Engineer: Which surface of the target does this binder cover? The target is a DUF3846 domain-containing protein from Enterobacteriaceae, and the binder is an antibody Fv.

Target: MALLISADDRITRLSPLDLEGSRDNDGAFSLADMQQLVGGYIEAVKLNPVIVHENIRYCWLIINEEGKLLSLPVNKNATLLVKSVISPGDYIVGNALMLEETEFQ

Starting binder: VH: EVQLQESGPSLVKPSQTLSLTCSVTGDSDTNGYWNWIRKFPGNKLEYMGYISSSGRTHYNPSLESRISITRDTSKNQYYLQLNSVTTEDTATYFCARYRNFSDIWYWGQGTTLTVSS VL: QAVVTQESALTTSPGETVTLTCRSSTGAVASRHFINWVQEKPDHLFTGLIGGTSHRIPGVPARFSGSLIGDKAALTITGAQTEDEAIYFCALPYGGHVVFGGGTKLTVL

Analyst: It covers an acidic patch at Glu43, Glu65 and Glu66, a helix carrying Lys68 and Leu69, a hydrophobic cluster around Val45 and Ile63, and a loop including Asp90 and Tyr91. Numbering is sequential along each chain, with no antibody scheme. All structures and binding changes here are computed, not measured in the lab.

Engineer: What does heavy-chain N100A do to binding?

Analyst: It is predicted to weaken binding greatly. The Asn100 side chain hydrogen-bonds to target Glu43 and to the backbone of target Asn64, Gly67 and Lys68. Alanine has no polar side chain and keeps only a backbone bond to Lys68, so losing that network is the likely cause. The starting design remains the running best.

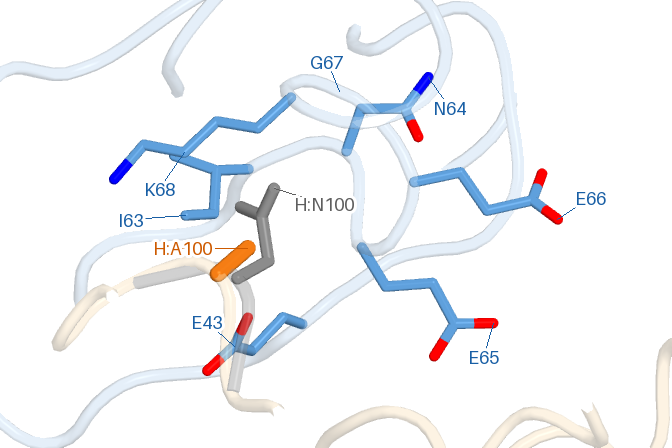
Heavy-chain N100A near target Glu43, Asn64 and Lys68, with the old side chain gray, the new one orange and target residues blue. Each close-up shows one of several predicted models, with close polar atoms joined by dashes; only those that persist from model to model count as bonds in the text.

Engineer: After heavy-chain S52G, S54H and N100H, how well does the antibody bind?

Analyst: Less well than before, by prediction, so the mutant is dropped. Both serines lose their hydrogen bonds to target Glu65. His100 still bonds to the backbone of target Asn64 and reaches Ile63 and Val93, but reproduces only part of the asparagine's network. Any of these losses could contribute.

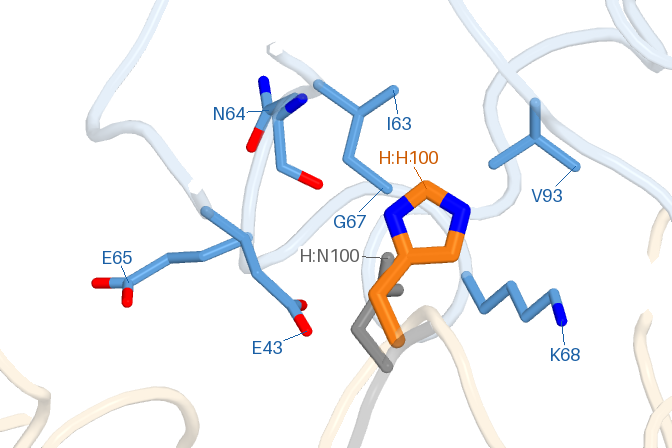
Heavy-chain N100H with target Glu43, Ile63, Asn64, Lys68 and Val93.

Engineer: Is complex formation favoured or disfavoured by heavy-chain N100K and D103E with light-chain G52N?

Analyst: Strongly disfavoured in the prediction, and none is kept. The mutations alter the Asn100 network, the Asp103 side chain that pairs with target Lys68, and a glycine whose backbone bonds to target Tyr91. The mutant cannot be placed reliably on the target, so its new contacts are unknown.

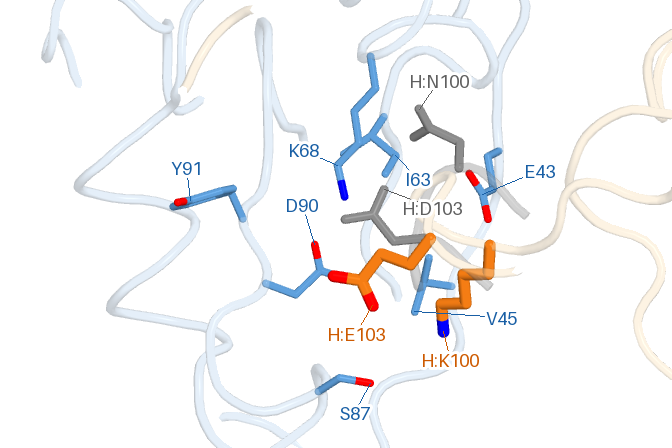
Heavy-chain N100K and D103E with target Glu43, Lys68, Asp90 and Tyr91.

Engineer: Would light-chain G95N tighten or loosen the grip?

Analyst: Likely neither, as modelled. Neither glycine nor asparagine makes a lasting contact with the target here, which fits the lack of effect. The running best is unchanged.

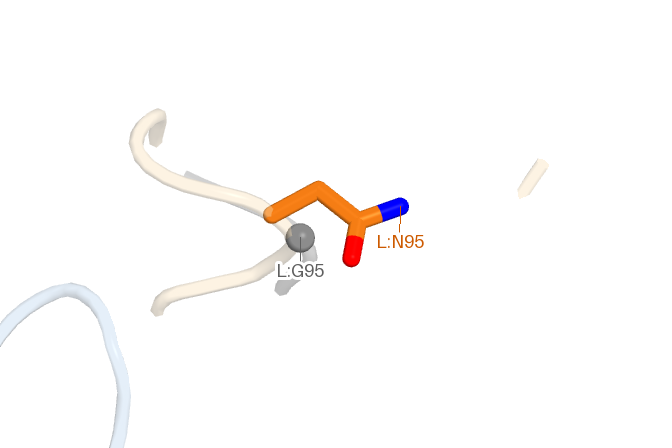
Light-chain G95N, with no target residue near enough to draw.

Engineer: What does light-chain P58G do?

Analyst: It weakens predicted binding, so proline stays. Pro58 only grazes target Ser87, and glycine loses even that. Light-chain Arg32 also loses its backbone hydrogen bond to target Ser71. Replacing a rigid residue with a flexible one may unsettle how the light chain sits.

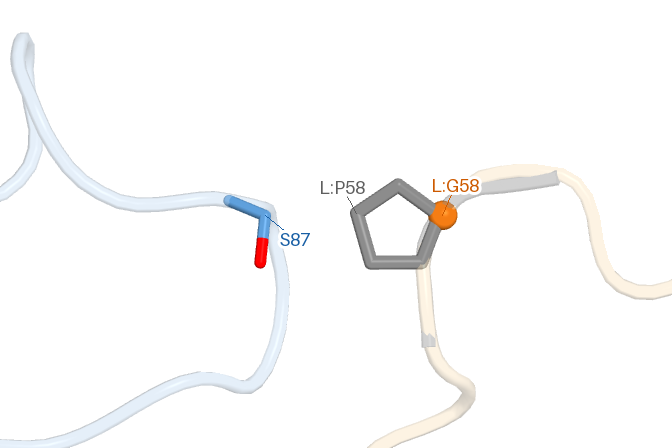
Light-chain P58G beside target Ser87.

Engineer: How well does it bind after heavy-chain S52D and S53R with light-chain G52H?

Analyst: Far less well, the prediction says, and the mutant is discarded. Both serines originally hydrogen-bond to target Glu65. Aspartate might repel that glutamate, and histidine might crowd target Tyr91, but no dependable bound arrangement emerges to support either idea.

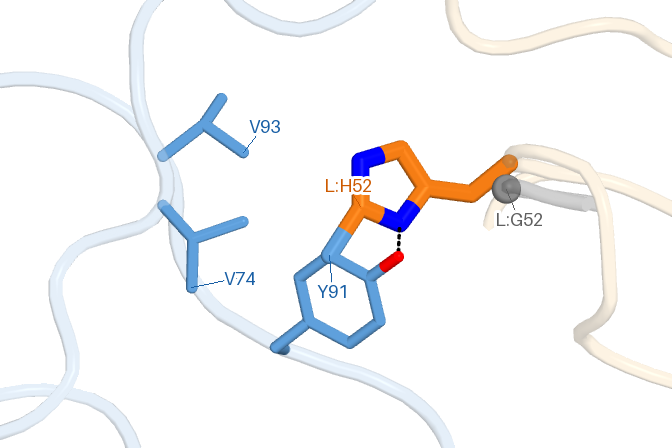
Light-chain G52H with target Val74, Tyr91 and Val93.

Engineer: Does light-chain P93A favour or disfavour the complex?

Analyst: It is predicted to favour it, and this mutant becomes the running best. Pro93 rests against target Leu69, whereas alanine only brushes it, and light-chain Phe34 loses contact with target Ser71, Tyr91 and Val93. These contact changes do not explain the gain.

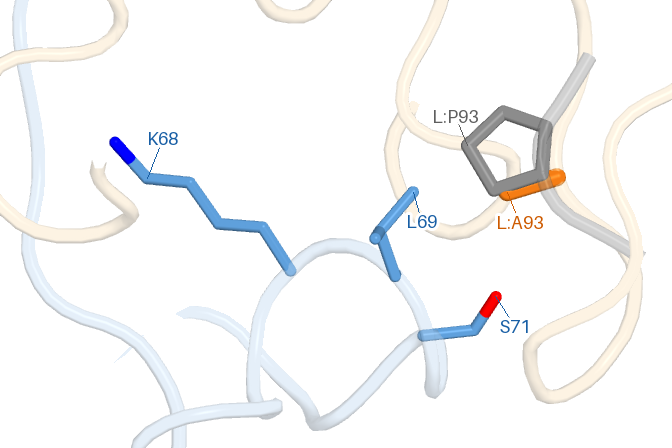
Light-chain P93A with target Lys68, Leu69 and Ser71.

Engineer: Would heavy-chain Y33L with light-chain F34Y and G95N tighten or loosen the grip?

Analyst: Tighten it greatly, as computed, and all three join the running best. Heavy-chain Tyr33 lies against target Leu69, while its leucine replacement lies against Glu65. Heavy-chain Tyr98 now meets Leu69 as heavy-chain Tyr50 leaves it, and heavy-chain Ser53 loses its bond to Glu65.

Light-chain Tyr34 covers target Lys68 and Leu69 as phenylalanine does, and position 95 stays marginal. A better fit around Leu69 is plausible, but no single mutation can take the credit.

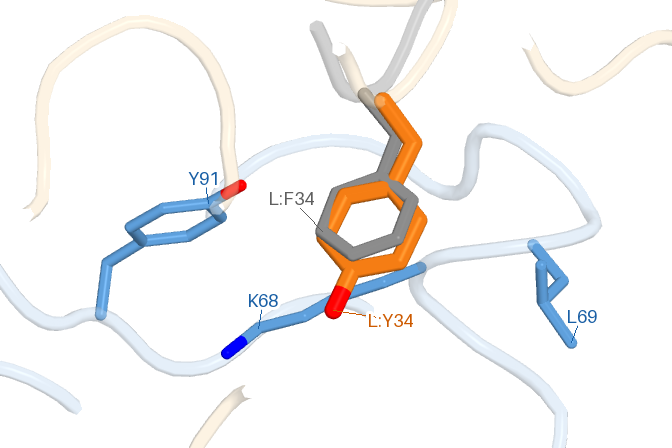
Light-chain F34Y with target Lys68, Leu69 and Tyr91.

Engineer: What does heavy-chain N31Y do to binding?

Analyst: Nothing notable; predicted binding holds steady, and the mutation is not kept. Asparagine skims target Ala44, while the larger tyrosine leans on Glu43 and Ala44. Heavy-chain Ser53 and Arg99 gain hydrogen bonds, but heavy-chain Leu33 loses contact with target Glu65. The changes may offset each other.

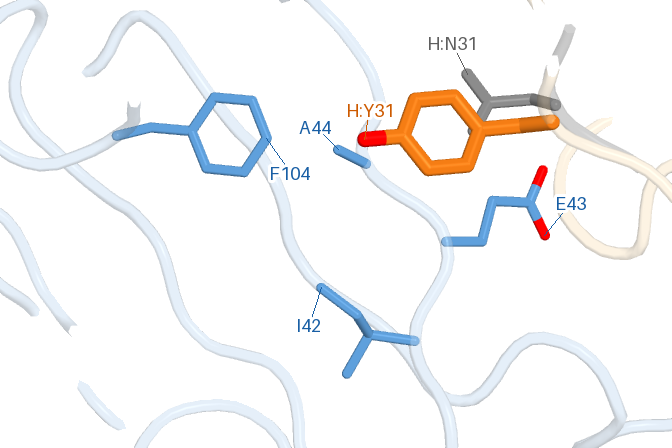
Heavy-chain N31Y with target Ile42, Glu43, Ala44 and Phe104.

Engineer: After heavy-chain Y50N with light-chain G52M and H55N, how well does it bind?

Analyst: It is expected to bind much less well, so the running best stands. The shorter Asn50 loses tyrosine's hydrogen bond and close contact with target Glu66. Asn55 still touches target Asp90 but gives up histidine's bond to Ser87 and contact with Gly89. Met52 reaches target Lys68 and Tyr91, which apparently fails to compensate and could itself be harmful.

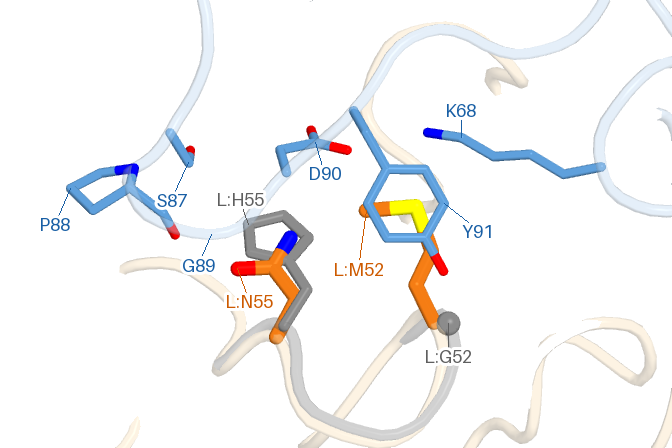
Light-chain H55N and G52M with target Lys68, Ser87, Asp90 and Tyr91.

Engineer: Is complex formation favoured or disfavoured by heavy-chain N100A and I104R with light-chain S31T?

Analyst: Favoured in the prediction, and all three are carried forward. Ala100 lacks asparagine's side-chain bonds but still touches target Glu65, and its backbone bonds to Glu43. Light-chain Thr31 gains a contact with target Tyr91, perhaps through its added methyl group. Position 104 has no stable target contact before or after. Heavy-chain Arg99 settles against Glu43, while heavy-chain Ser52 and Ser54 lose their bonds to Glu65.

N100A alone is strongly unfavourable in the starting design, so either the changed surroundings make alanine acceptable or its companions outweigh the cost.

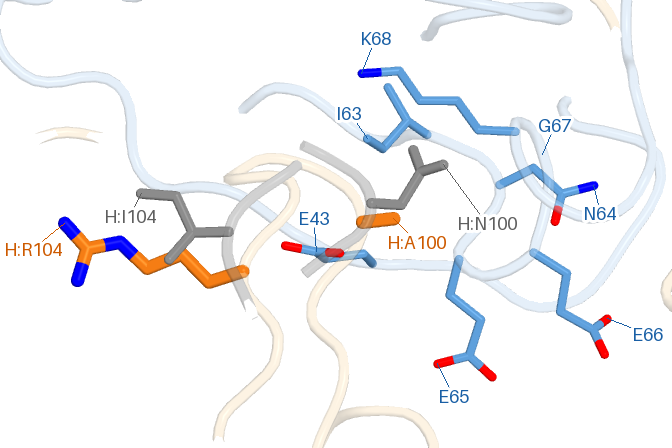
Heavy-chain N100A and I104R with target Glu43, Asn64, Glu65 and Lys68.

Engineer: Would light-chain R32D tighten or loosen the hold?

Analyst: Loosen it, as modelled, so arginine stays. Either residue bonds to target Ser71 through its backbone. Although some contacts appear elsewhere, light-chain Thr31 leaves target Tyr91 and heavy-chain Arg99 no longer nestles against target Glu43. Reversing a positive charge may also suit this acidic target poorly.

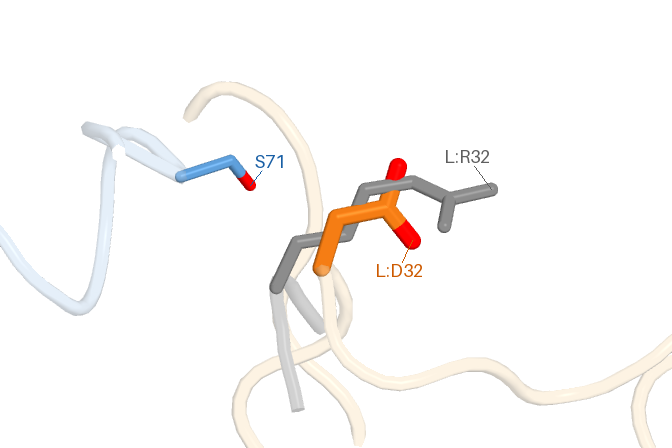
Light-chain R32D beside target Ser71.

Engineer: What do heavy-chain F101V and light-chain G52E and S54H do together?

Analyst: They sharply weaken predicted binding and are dropped. The Phe101 ring spans target Val45, Leu61, Ile63, Ile86 and Ile92, whereas valine reaches only Val45 and Ile63. Light-chain Glu52 forms a salt bridge with target Lys68, but sits near the negative Asp90, and heavy-chain Asp103 loses its own bridge to that lysine. Light-chain His54 loses serine's faint touch on target Pro88 and Gly89. Poor hydrophobic coverage and competing charges are both plausible causes.

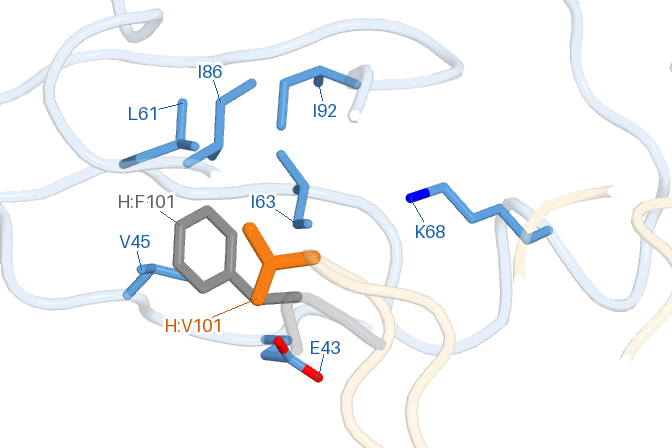
Heavy-chain F101V with target Val45, Leu61, Ile63, Ile86 and Ile92.

Engineer: How well does it bind after heavy-chain R99L with light-chain G52S and A93L?

Analyst: Far less well by prediction, leaving the running best as it is. Leu99 still touches target Glu43 but cannot replace arginine's salt bridge. Ser52 gains hydrogen bonds to target Lys68 and Tyr91, and Leu93 extends alanine's contact with target Leu69 to Lys68. Meanwhile light-chain Thr31 loses Tyr91 and light-chain Tyr34 loses Leu69. The missing charge pair or the displaced neighbours could be responsible.

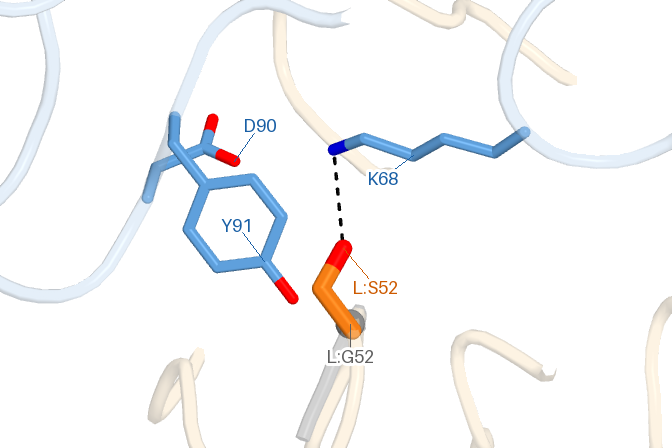
Light-chain G52S with target Lys68, Asp90 and Tyr91.

Engineer: Is the complex favoured or disfavoured by heavy-chain D103V?

Analyst: Strongly disfavoured, as computed, so aspartate stays. Asp103 forms a salt bridge with target Lys68 despite lying close to target Asp90. Valine removes that possible repulsion and touches Asp90 and Tyr91, but abandons the lysine. As this is the only mutation, it suggests that the charge pair is worth more than the contacts gained.

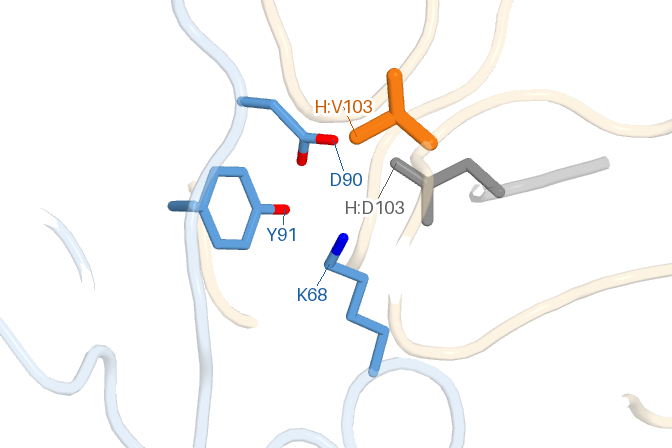
Heavy-chain D103V with target Lys68, Asp90 and Tyr91.

Engineer: Which design is best overall?

Analyst: The one with heavy-chain Y33L, N100A and I104R and light-chain S31T, F34Y, P93A and G95N. It is predicted to bind far better than the start, and its interface is modelled with confidence.

Final binder: VH: EVQLQESGPSLVKPSQTLSLTCSVTGDSDTNGLWNWIRKFPGNKLEYMGYISSSGRTHYNPSLESRISITRDTSKNQYYLQLNSVTTEDTATYFCARYRAFSDRWYWGQGTTLTVSS VL: QAVVTQESALTTSPGETVTLTCRSSTGAVATRHYINWVQEKPDHLFTGLIGGTSHRIPGVPARFSGSLIGDKAALTITGAQTEDEAIYFCALAYNGHVVFGGGTKLTVL

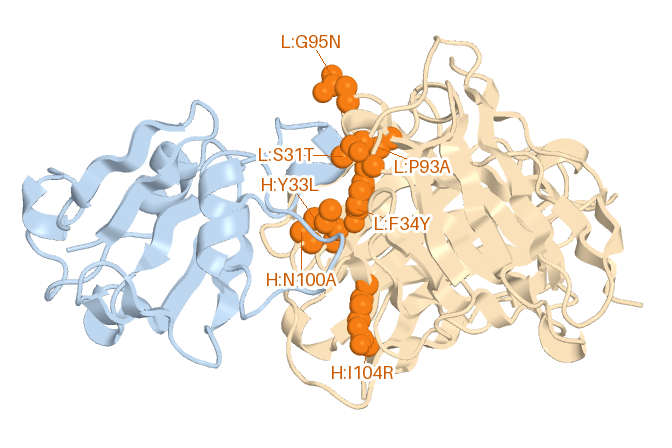
The final complex, with the target pale blue, the binder pale orange and side chains that differ from the start as orange spheres.

Engineer: What does this target want from a binder?

Analyst: The predictions favour a heavy-chain loop with a large hydrophobic residue flanked by charges that complement the target. Phe101 covers the target cluster around Val45 and Ile63, Arg99 pairs with target Glu43, and Asp103 pairs with target Lys68. Of these, only Asp103 is tested alone. Heavy-chain Tyr50 and Arg56 offer target Glu66 a hydrogen bond and a positive charge, with heavy-chain Leu33 alongside.

Around target Leu69, the favoured design has aromatic rings at heavy-chain 98 and light-chain 34, and a small alanine at light-chain 93. Light-chain Thr31 and His55 rest on target Tyr91 and Asp90.

The predictions argue against valine at heavy-chain 103, aspartate at light-chain 32 and glycine at light-chain 58. Light-chain Gly52 seems safest left alone, since every mutant replacing it fares far worse, though always with other mutations present. Heavy-chain 100 calls for care: asparagine is favoured in the starting design, and alanine comes out ahead only in combination with other changes.